# Tuning a nanobody against a Clostridium scindens Hpt domain

The target is an Hpt domain-containing protein from Clostridium scindens.

Target sequence: MSVQEFYESIGVNYTDVLRRLGSEKFIEKYLKKMLDDGNYDILRQAVEKGDFPEAFRASHTLKGICLNLGLSTLSESSSMLTEELRDDPDGKKVRELFAKVEDDYKNITEGIRNILL

Starting nanobody, numbered sequentially: QVQLQESGGGLVQAGGSLRLSCAASGISISDLALAWYRQTPGKQRERIAIILIGNFTDYVDSVKGRFTISRDDAKNTMYLQMNSLIPEDTAVYYCNLLKLTPRGTKDFWGRGTQVTVSS

Predicted complex (target, then binder):
């Protein structure tokens, strides 16, 4: 799977991503770094423990990485979770929103692995 | 209303240093990729540095090792530290915020600040 095919599969115009980030080599490098990023696991564990301040920080960082790379599905779900976590979070709603983040994260990281292999 | 204000430009001798700042209002930079561009008369604006959320950076070869882009999301400001300046660095420097959306990109630009490097 090409980098372009990956972005098309998530409904994102690859030309816009390439214009902003400068080169396909740089995009691939940063996509690799997302696979190695620990914030998803920190988020998952923090939600499980009910540590919502830590969950907020991890969700906010994950959202930022997704926004930079144009990973629109995961940036949307992580944004919704980040906003629930920001102020007086409801634990049931947090778990519902995290389930969406988990699904999107699995989809996105599978797509990235298919580029890099 | 989004506004970007560059500062820190001016006249400097070759070998000198400048630090450019770009203060944003009307938008939070914490969710954005940030860049510095420069333009010399008669040429297209070129991107010379980019900083992503999470502080990953990239530079064009002509400034790599001499220029450092940074961000302070709490102050809603980004910076360009410019060291070992040469006359070829003379240009108008622009800060740029880029928002990637499913329907395309949305750019926000500063008004520019002049940097002049004399020999």
């Amino acid at each position: 799977m090409s980098v372009q095919e990956f972005y098309e599969s998530i409904g994102v115009n690859y030309t816009d991503v390439l214009r902003r980030l400068g080169s396909e080599k740089f995009i691939e490098k940063y996509l690799k770094k997302m696979l190695d990023d620990g914030n998803y696991d920190i988020l998952r564990q923090a939600v499980e423990k009910g540590d919502f301040p830590e969950a907020f920080r991890a969700s906010h960082t994950l959202k930022g990485i997704c926004l930079n790379l144009g990973l629109s599905t995961l940036s949307e779900s992580s944004s919704m979770l980040t906003e629930e976590l920001r102020d007086d979070p409801d634990g049931k709603k947090v778990r519902e929103l995290f389930a969406k983040v988990e699904d999107d994260y699995k989809n996105i990281t599978e797509g990235i692995r298919n580029i890099l292999l | 209303q989004v506004q970007l204000q560059e500062s820190g430009g001016g006249l400097v001798q070759a070998g000198g240093s400048l630090r450019l700042s770009c203060a944003a209002s009307g938008i939070s930079i914490s969710d954005l990729a940030l860049a510095w561009y420069r333009q010399t008369p008669g040429k297209q604006r070129e991107r010379i540095a980019i900083i992503l959320i999470g502080n990953f950076t990239d530079y064009v070869d002509s400034v790599k090792g001499r220029f450092t882009i940074s961000r302070d999301d709490a102050k809603n400001t980004m910076y360009l530290q410019m060291n070992s300046l040469i006359p070829e660095d003379t240009a108008v420097y622009y800060c740029n915020l880029l928002k990637l959306t499913p329907r395309g990109t949305k750019d926000f630009w500063g008004r520019g600040t002049q940097v002049t490097v004399s020999s």

All structures and binding effects described here are computed predictions, not measurements.

## L52M

Problem: Compared with the starting design, does L52M improve predicted binding?

Solution: No, predicted binding is on a par. In the binder's CDR2, L52 rests against target residues F26, Y30 and N68. Methionine, also hydrophobic but more flexible, keeps the last two and loses F26. The salt bridge from binder D31 to target K63 disappears too, with no evident cost. L52 stays.

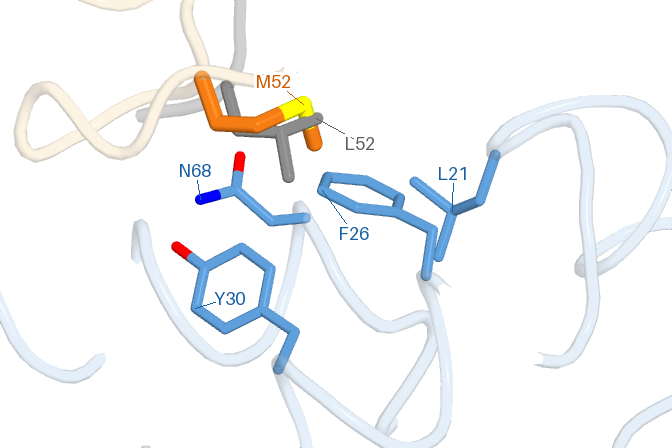
L52M beside target L21, F26, Y30 and N68, with the old side chain gray, the new one orange and the target's residues blue. In every panel, a dashed line is a polar contact in that particular model; the text goes by what most predictions agree on, which may be fewer bonds.

## I50L

Problem: Is I50L expected to raise or lower affinity?

Solution: It is expected to do neither. I50, in CDR2, lies against target R20, which leucine only grazes. Binder N96 loses its hydrogen bond to R20, while binder I53 picks up target L67. These changes may offset each other, and the starting design remains the best design so far.

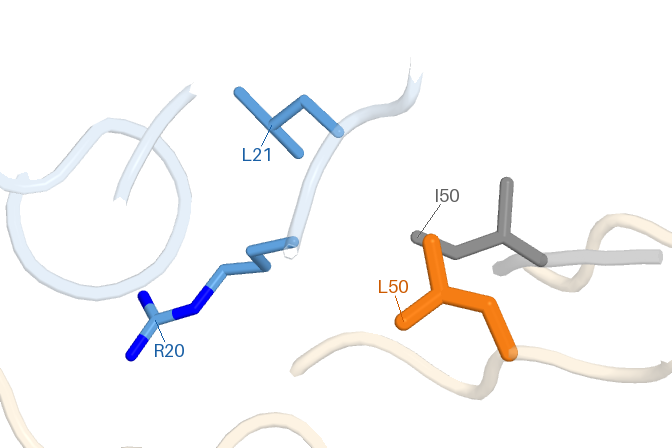
I50L with target R20 and L21.

## F56D

Problem: Would F56D hurt the binder's modelled grip on the target?

Solution: No, it is predicted to improve it. The ring of F56, in CDR2, leans on target Y30 and K33, whereas aspartate hydrogen-bonds to Y30. Binder L52 loses target F26, but binder I53 gains target L67, binder L100 reaches target V17, and binder L98 forms a backbone hydrogen bond to target R20. A small polar side chain may suit this tyrosine and lysine patch better than a bulky ring. F56D is carried forward.

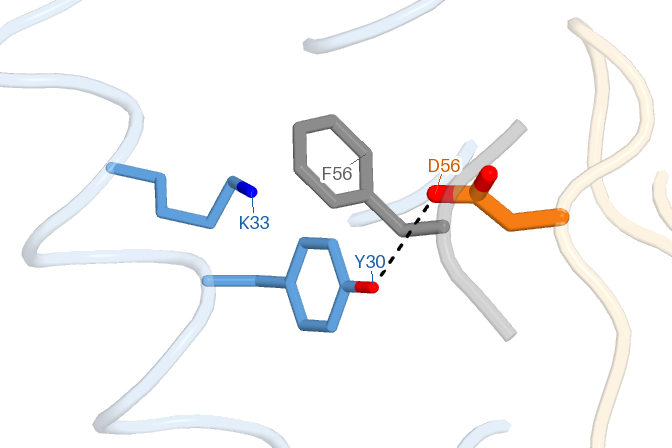
F56D next to target Y30 and K33.

## I53L/N55G/T105S

Problem: How does I53L/N55G/T105S rate as a change to predicted binding?

Solution: Harmful, most likely. In CDR2, I53 sits against target G64, L67 and N68, with a backbone hydrogen bond to N68. Leucine branches farther from the backbone and keeps only G64. Binder D31 also loses target L67.

Binder position 55 has no lasting contact either way. In CDR3, S105 still touches target D16 but hydrogen-bonds to target R19 instead. I53L is the leading suspect, though it is not isolated. The mutant is dropped.

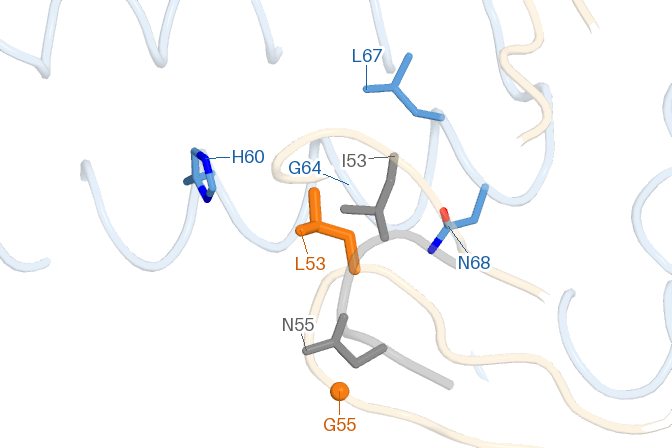
I53L and N55G near target H60, G64, L67 and N68.

## I53L/D56Y/T105A

Problem: Does I53L/D56Y/T105A make this a weaker binder in the predictions?

Solution: Yes, weaker, and no reliable pose emerges. Binder position 53 again loses its branching near the backbone, position 56 regains a bulky ring, and alanine at 105 lacks the hydroxyl suited to bonding with target D16. Any of these could matter, and none is kept.

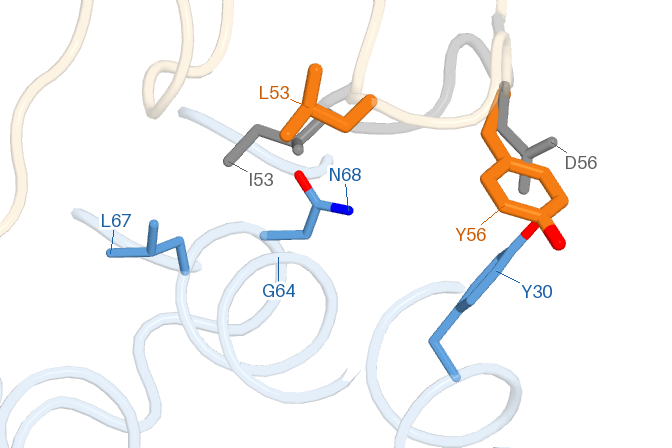
I53L and D56Y laid onto the earlier design's pose, with target Y30, G64, L67 and N68.

## I50T

Problem: Is I50T a predicted gain or loss for binding?

Solution: Seemingly a gain. Where isoleucine simply presses on target R20, threonine hydrogen-bonds to that residue's backbone. Binder L98 gains contact with target D16 and R19, although binder R47 gives up its own bond to the R20 backbone and binder L100 loses target V17.

Threonine keeps isoleucine's branching and adds a hydroxyl, which may explain why it helps where leucine does not. The best design so far now carries I50T/F56D.

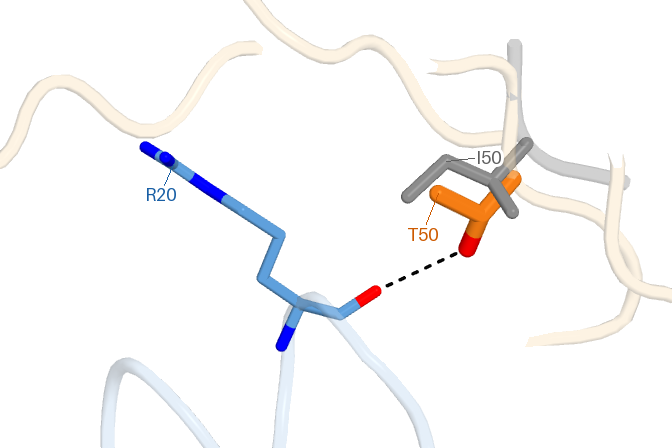
I50T beside target R20.

## L98R/T101V/R103P

Problem: Against the best design so far, does L98R/T101V/R103P improve predicted binding?

Solution: No, predicted binding declines. All three substitutions lie in CDR3. L98 nestles against target D16 and R19. Arginine keeps the backbone hydrogen bond to target R20 and adds a bond to R19's backbone, but loses D16 and brings its positive charge close to R19's.

V101 loses threonine's faint touch on target S72, and P103 trades a salt bridge with target E76 for a backbone bond with target N13. Charge repulsion is a plausible but unproven cause, and the mutant is set aside.

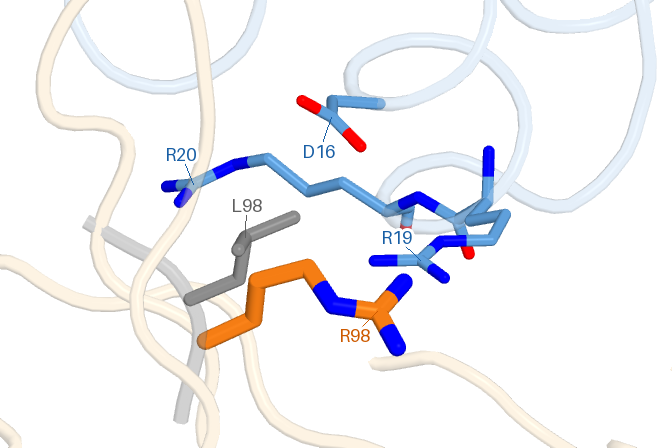
L98R among target D16, R19 and R20.

## D58E

Problem: Is D58E expected to enhance or reduce affinity?

Solution: Neither is expected. D58, in CDR2, lies against target F26. The longer glutamate keeps that contact and adds a hydrogen bond to target Y30, while binder L100 regains target V17. The extra contacts bring no clear predicted benefit, so D58 stays.

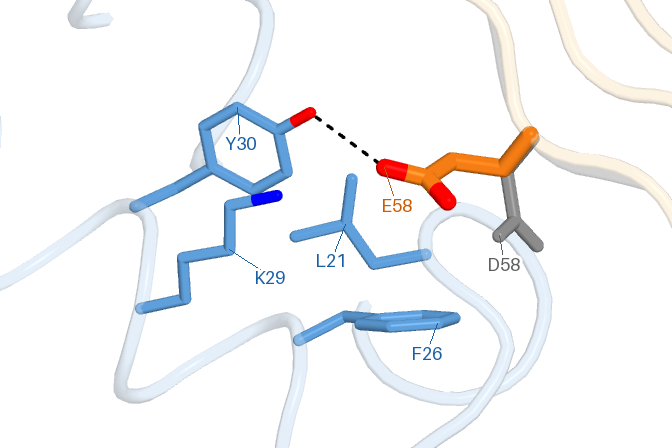
D58E with target L21, F26, K29 and Y30.

## D56S

Problem: Would D56S loosen the binder's predicted hold?

Solution: No, binding should hold steady in the model. Serine loses aspartate's hydrogen bond to target Y30 and makes no lasting contact, and binder L52 slips off Y30 too. This suggests that F56D helps more by removing the ring than by adding a bond. D56 is retained.

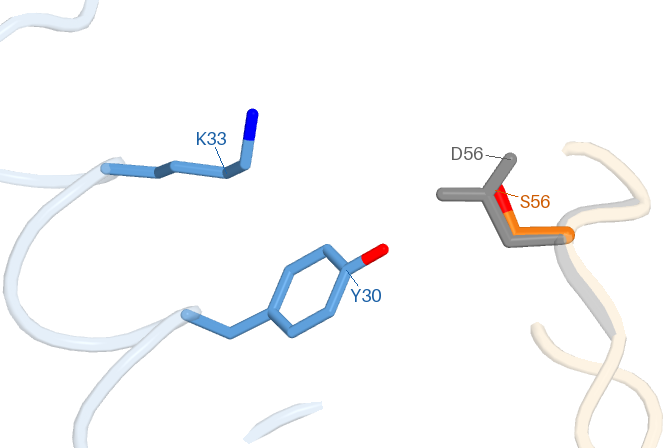
D56S near target Y30 and K33.

## R103D

Problem: How should we rate the predicted effect of R103D on binding?

Solution: Neutral, most likely. Reversing this CDR3 charge breaks the salt bridge with target E76, and aspartate finds no steady partner. Meanwhile, binder D56 gains a salt bridge with target K33, and binder L100 loses target D16. The E76 pairing looks dispensable, but with no advantage to the swap, R103 stays.

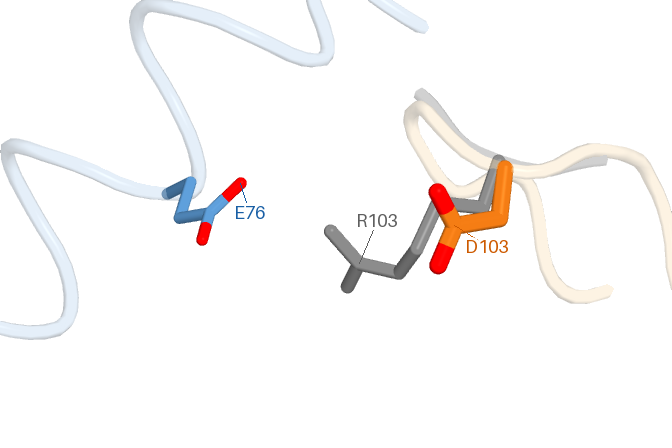
R103D and target E76.

## D31L/D56L/N96E

Problem: Is D31L/D56L/N96E predicted to weaken binding?

Solution: Yes, by a wide margin, and the model cannot place the binder with confidence. D31, in CDR1, normally pairs with target K63 and touches L67, while binder D56 bonds to target Y30. Leucine side chains can make neither polar interaction. N96E adds a charge to a CDR3 position that only brushes target R19. The effects cannot be separated, and all three substitutions are discarded.

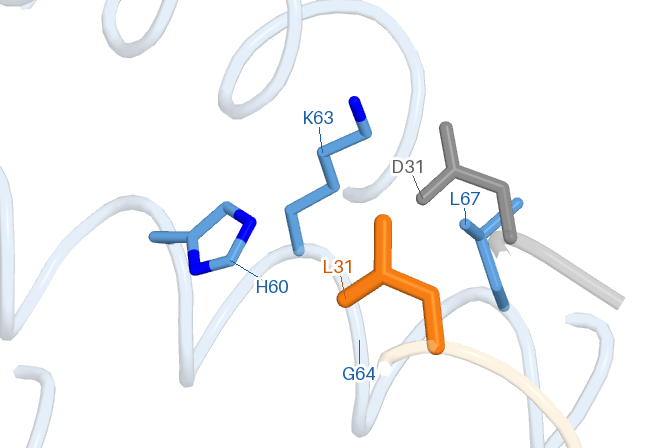
D31L with target H60, K63, G64 and L67.

## L52F/D56E/D107E

Problem: Do the predictions make L52F/D56E/D107E a gain or a loss?

Solution: Seemingly a loss. Binder L52 contacts target L21, Y30 and N68, and the larger phenylalanine exchanges Y30 for R20. Binder E56 only skims Y30, without aspartate's hydrogen bond. In CDR3, E107 preserves the salt bridge to target R19, though binder L98 loses its contact there. Larger side chains may fit poorly around Y30, but no single substitution can be blamed. None is adopted.

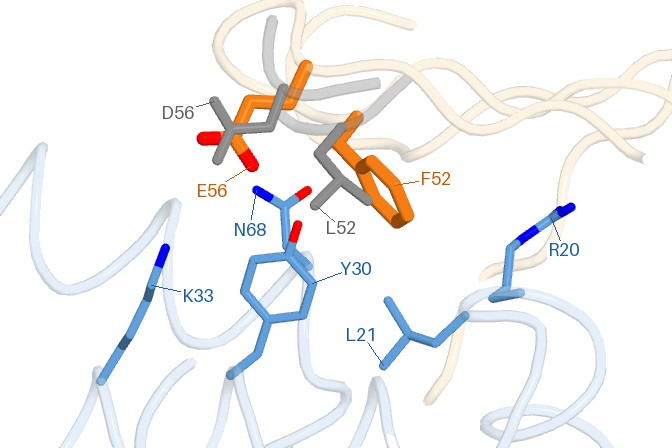
L52F and D56E with target R20, L21, Y30, K33 and N68.

## T50S/L100E/D107N

Problem: Does T50S/L100E/D107N improve on the predicted binding of the best design so far?

Solution: No, predicted binding falls sharply, with no trustworthy pose. Binder L100, in CDR3, normally fits against target D16, R20 and G70, so glutamate could put one acid beside another. D107N removes the charge that pairs with target R19, and T50S keeps a hydroxyl but loses a methyl group. Their separate costs are unknown, and the design stays as it is.

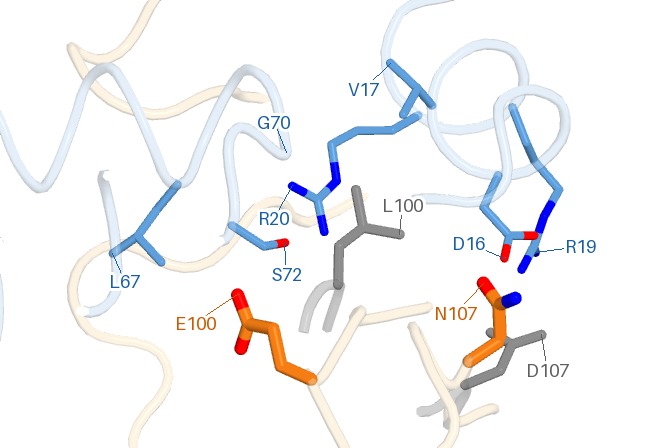
L100E and D107N placed on the earlier design's pose, with target D16, V17, R19, R20, L67, G70 and S72.

## L52H/D58P/T105N

Problem: Is L52H/D58P/T105N expected to strengthen or weaken affinity?

Solution: It is expected to weaken it greatly, and the binding pose becomes uncertain. Histidine brings a polar ring to the binder position facing target L21, Y30 and N68. Proline constrains the binder's backbone near target F26, and asparagine replaces the threonine bonded to target D16. Each could disturb the fit, and the mutant goes no further.

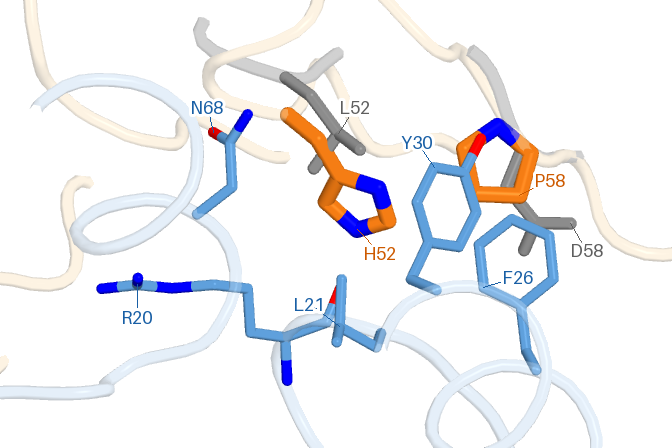
L52H and D58P overlaid on the earlier design's pose, with target R20, L21, F26, Y30 and N68.

## D58Y

Problem: Would D58Y hurt the modelled grip?

Solution: No, it should stay about the same. Tyrosine could in principle stack on target F26, but it loses aspartate's contact there and makes no other stable one. Together with D58E, this suggests that binder position 58 is fairly tolerant. D58Y is not kept.

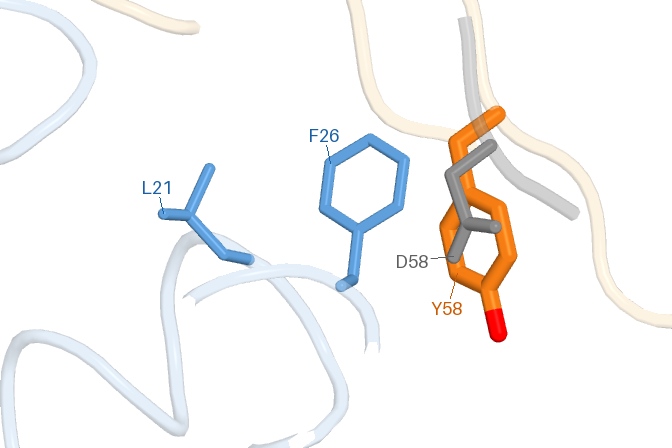
D58Y near target L21 and F26.

## D107Q

Problem: How does D107Q rate for predicted binding?

Solution: Very harmful, most likely. Binder D107 forms a salt bridge with target R19, whereas neutral glutamine hydrogen-bonds to target D16 instead. Nearby in CDR3, L98 loses target D16 and R19, and L100 loses D16 while gaining target L67. The charge pair appears to hold this loop against the target, a reading that also fits the mutant containing D107N. D107 stays.

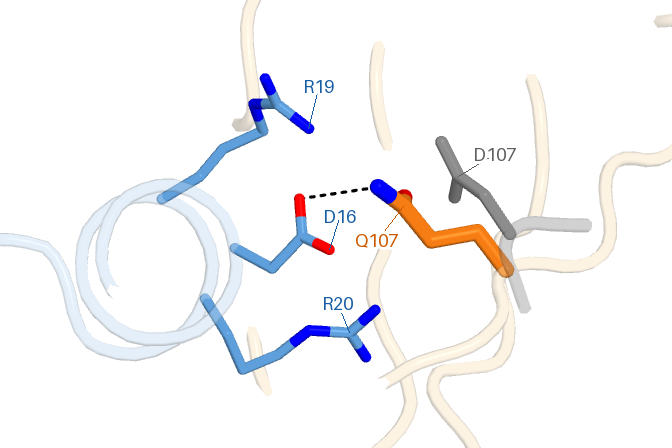
D107Q with target D16, R19 and R20.

## L32N/D58E/T101R

Problem: Does L32N/D58E/T101R make the binder weaker in the predictions?

Solution: No, it is predicted to be far stronger. Position 32, in CDR1, has no steady target contact before or after. Binder E58 touches target F26 as aspartate does, and binder R101 grazes target G11 where threonine grazes S72.

The new bonds appear elsewhere: binder Y37 and N96 hydrogen-bond to target R19, and binder R47 to its backbone. The substituted residues' own contacts do not explain the gain. D58E alone is neutral, so L32N, T101R or the combination may act indirectly. All three are carried forward.

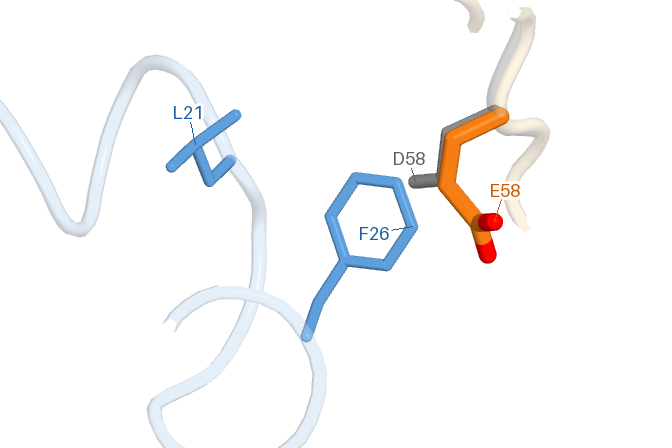
D58E beside target L21 and F26.

## The resulting design

The best design overall carries L32N/I50T/F56D/D58E/T101R. It is predicted to bind far better than the starting nanobody, with a confidently modelled interface.

Final sequence: QVQLQESGGGLVQAGGSLRLSCAASGISISDNALAWYRQTPGKQRERIATILIGNDTEYVDSVKGRFTISRDDAKNTMYLQMNSLIPEDTAVYYCNLLKLRPRGTKDFWGRGTQVTVSS

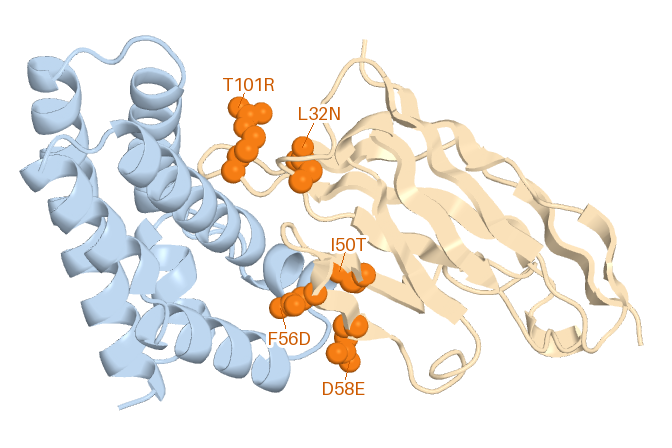
The whole final complex, with the target pale blue, the binder pale orange and side chains that differ from the start shown as orange spheres.

## What this target wants from a binder

The predictions favor a binder built around target D16, R19 and R20. The clearest requirement is an acid at binder position 107 to pair with R19, which also bonds to binder Y37, R47 and N96 in the final model. Binder L98 and L100 supply hydrophobic packing, and T105 bonds to D16. At binder position 50, threonine is favored over isoleucine or leucine.

Around target G64, L67 and N68, the predictions lean toward keeping binder I53, with a leucine or methionine at 52. Binder D31 complements target K63. Near target Y30 and K33, a small polar residue at binder position 56, aspartate or serine, is preferred. Binder positions 58 and 103 tolerate some variation, and N32 and R101 are best kept together with E58, since their roles are unresolved.

The changes to avoid most clearly are neutralizing binder D107 and restoring F56. Charges at binder positions 98 and 100, rings at 52 and leucine at 53 also look unfavorable, though they appear only alongside other substitutions.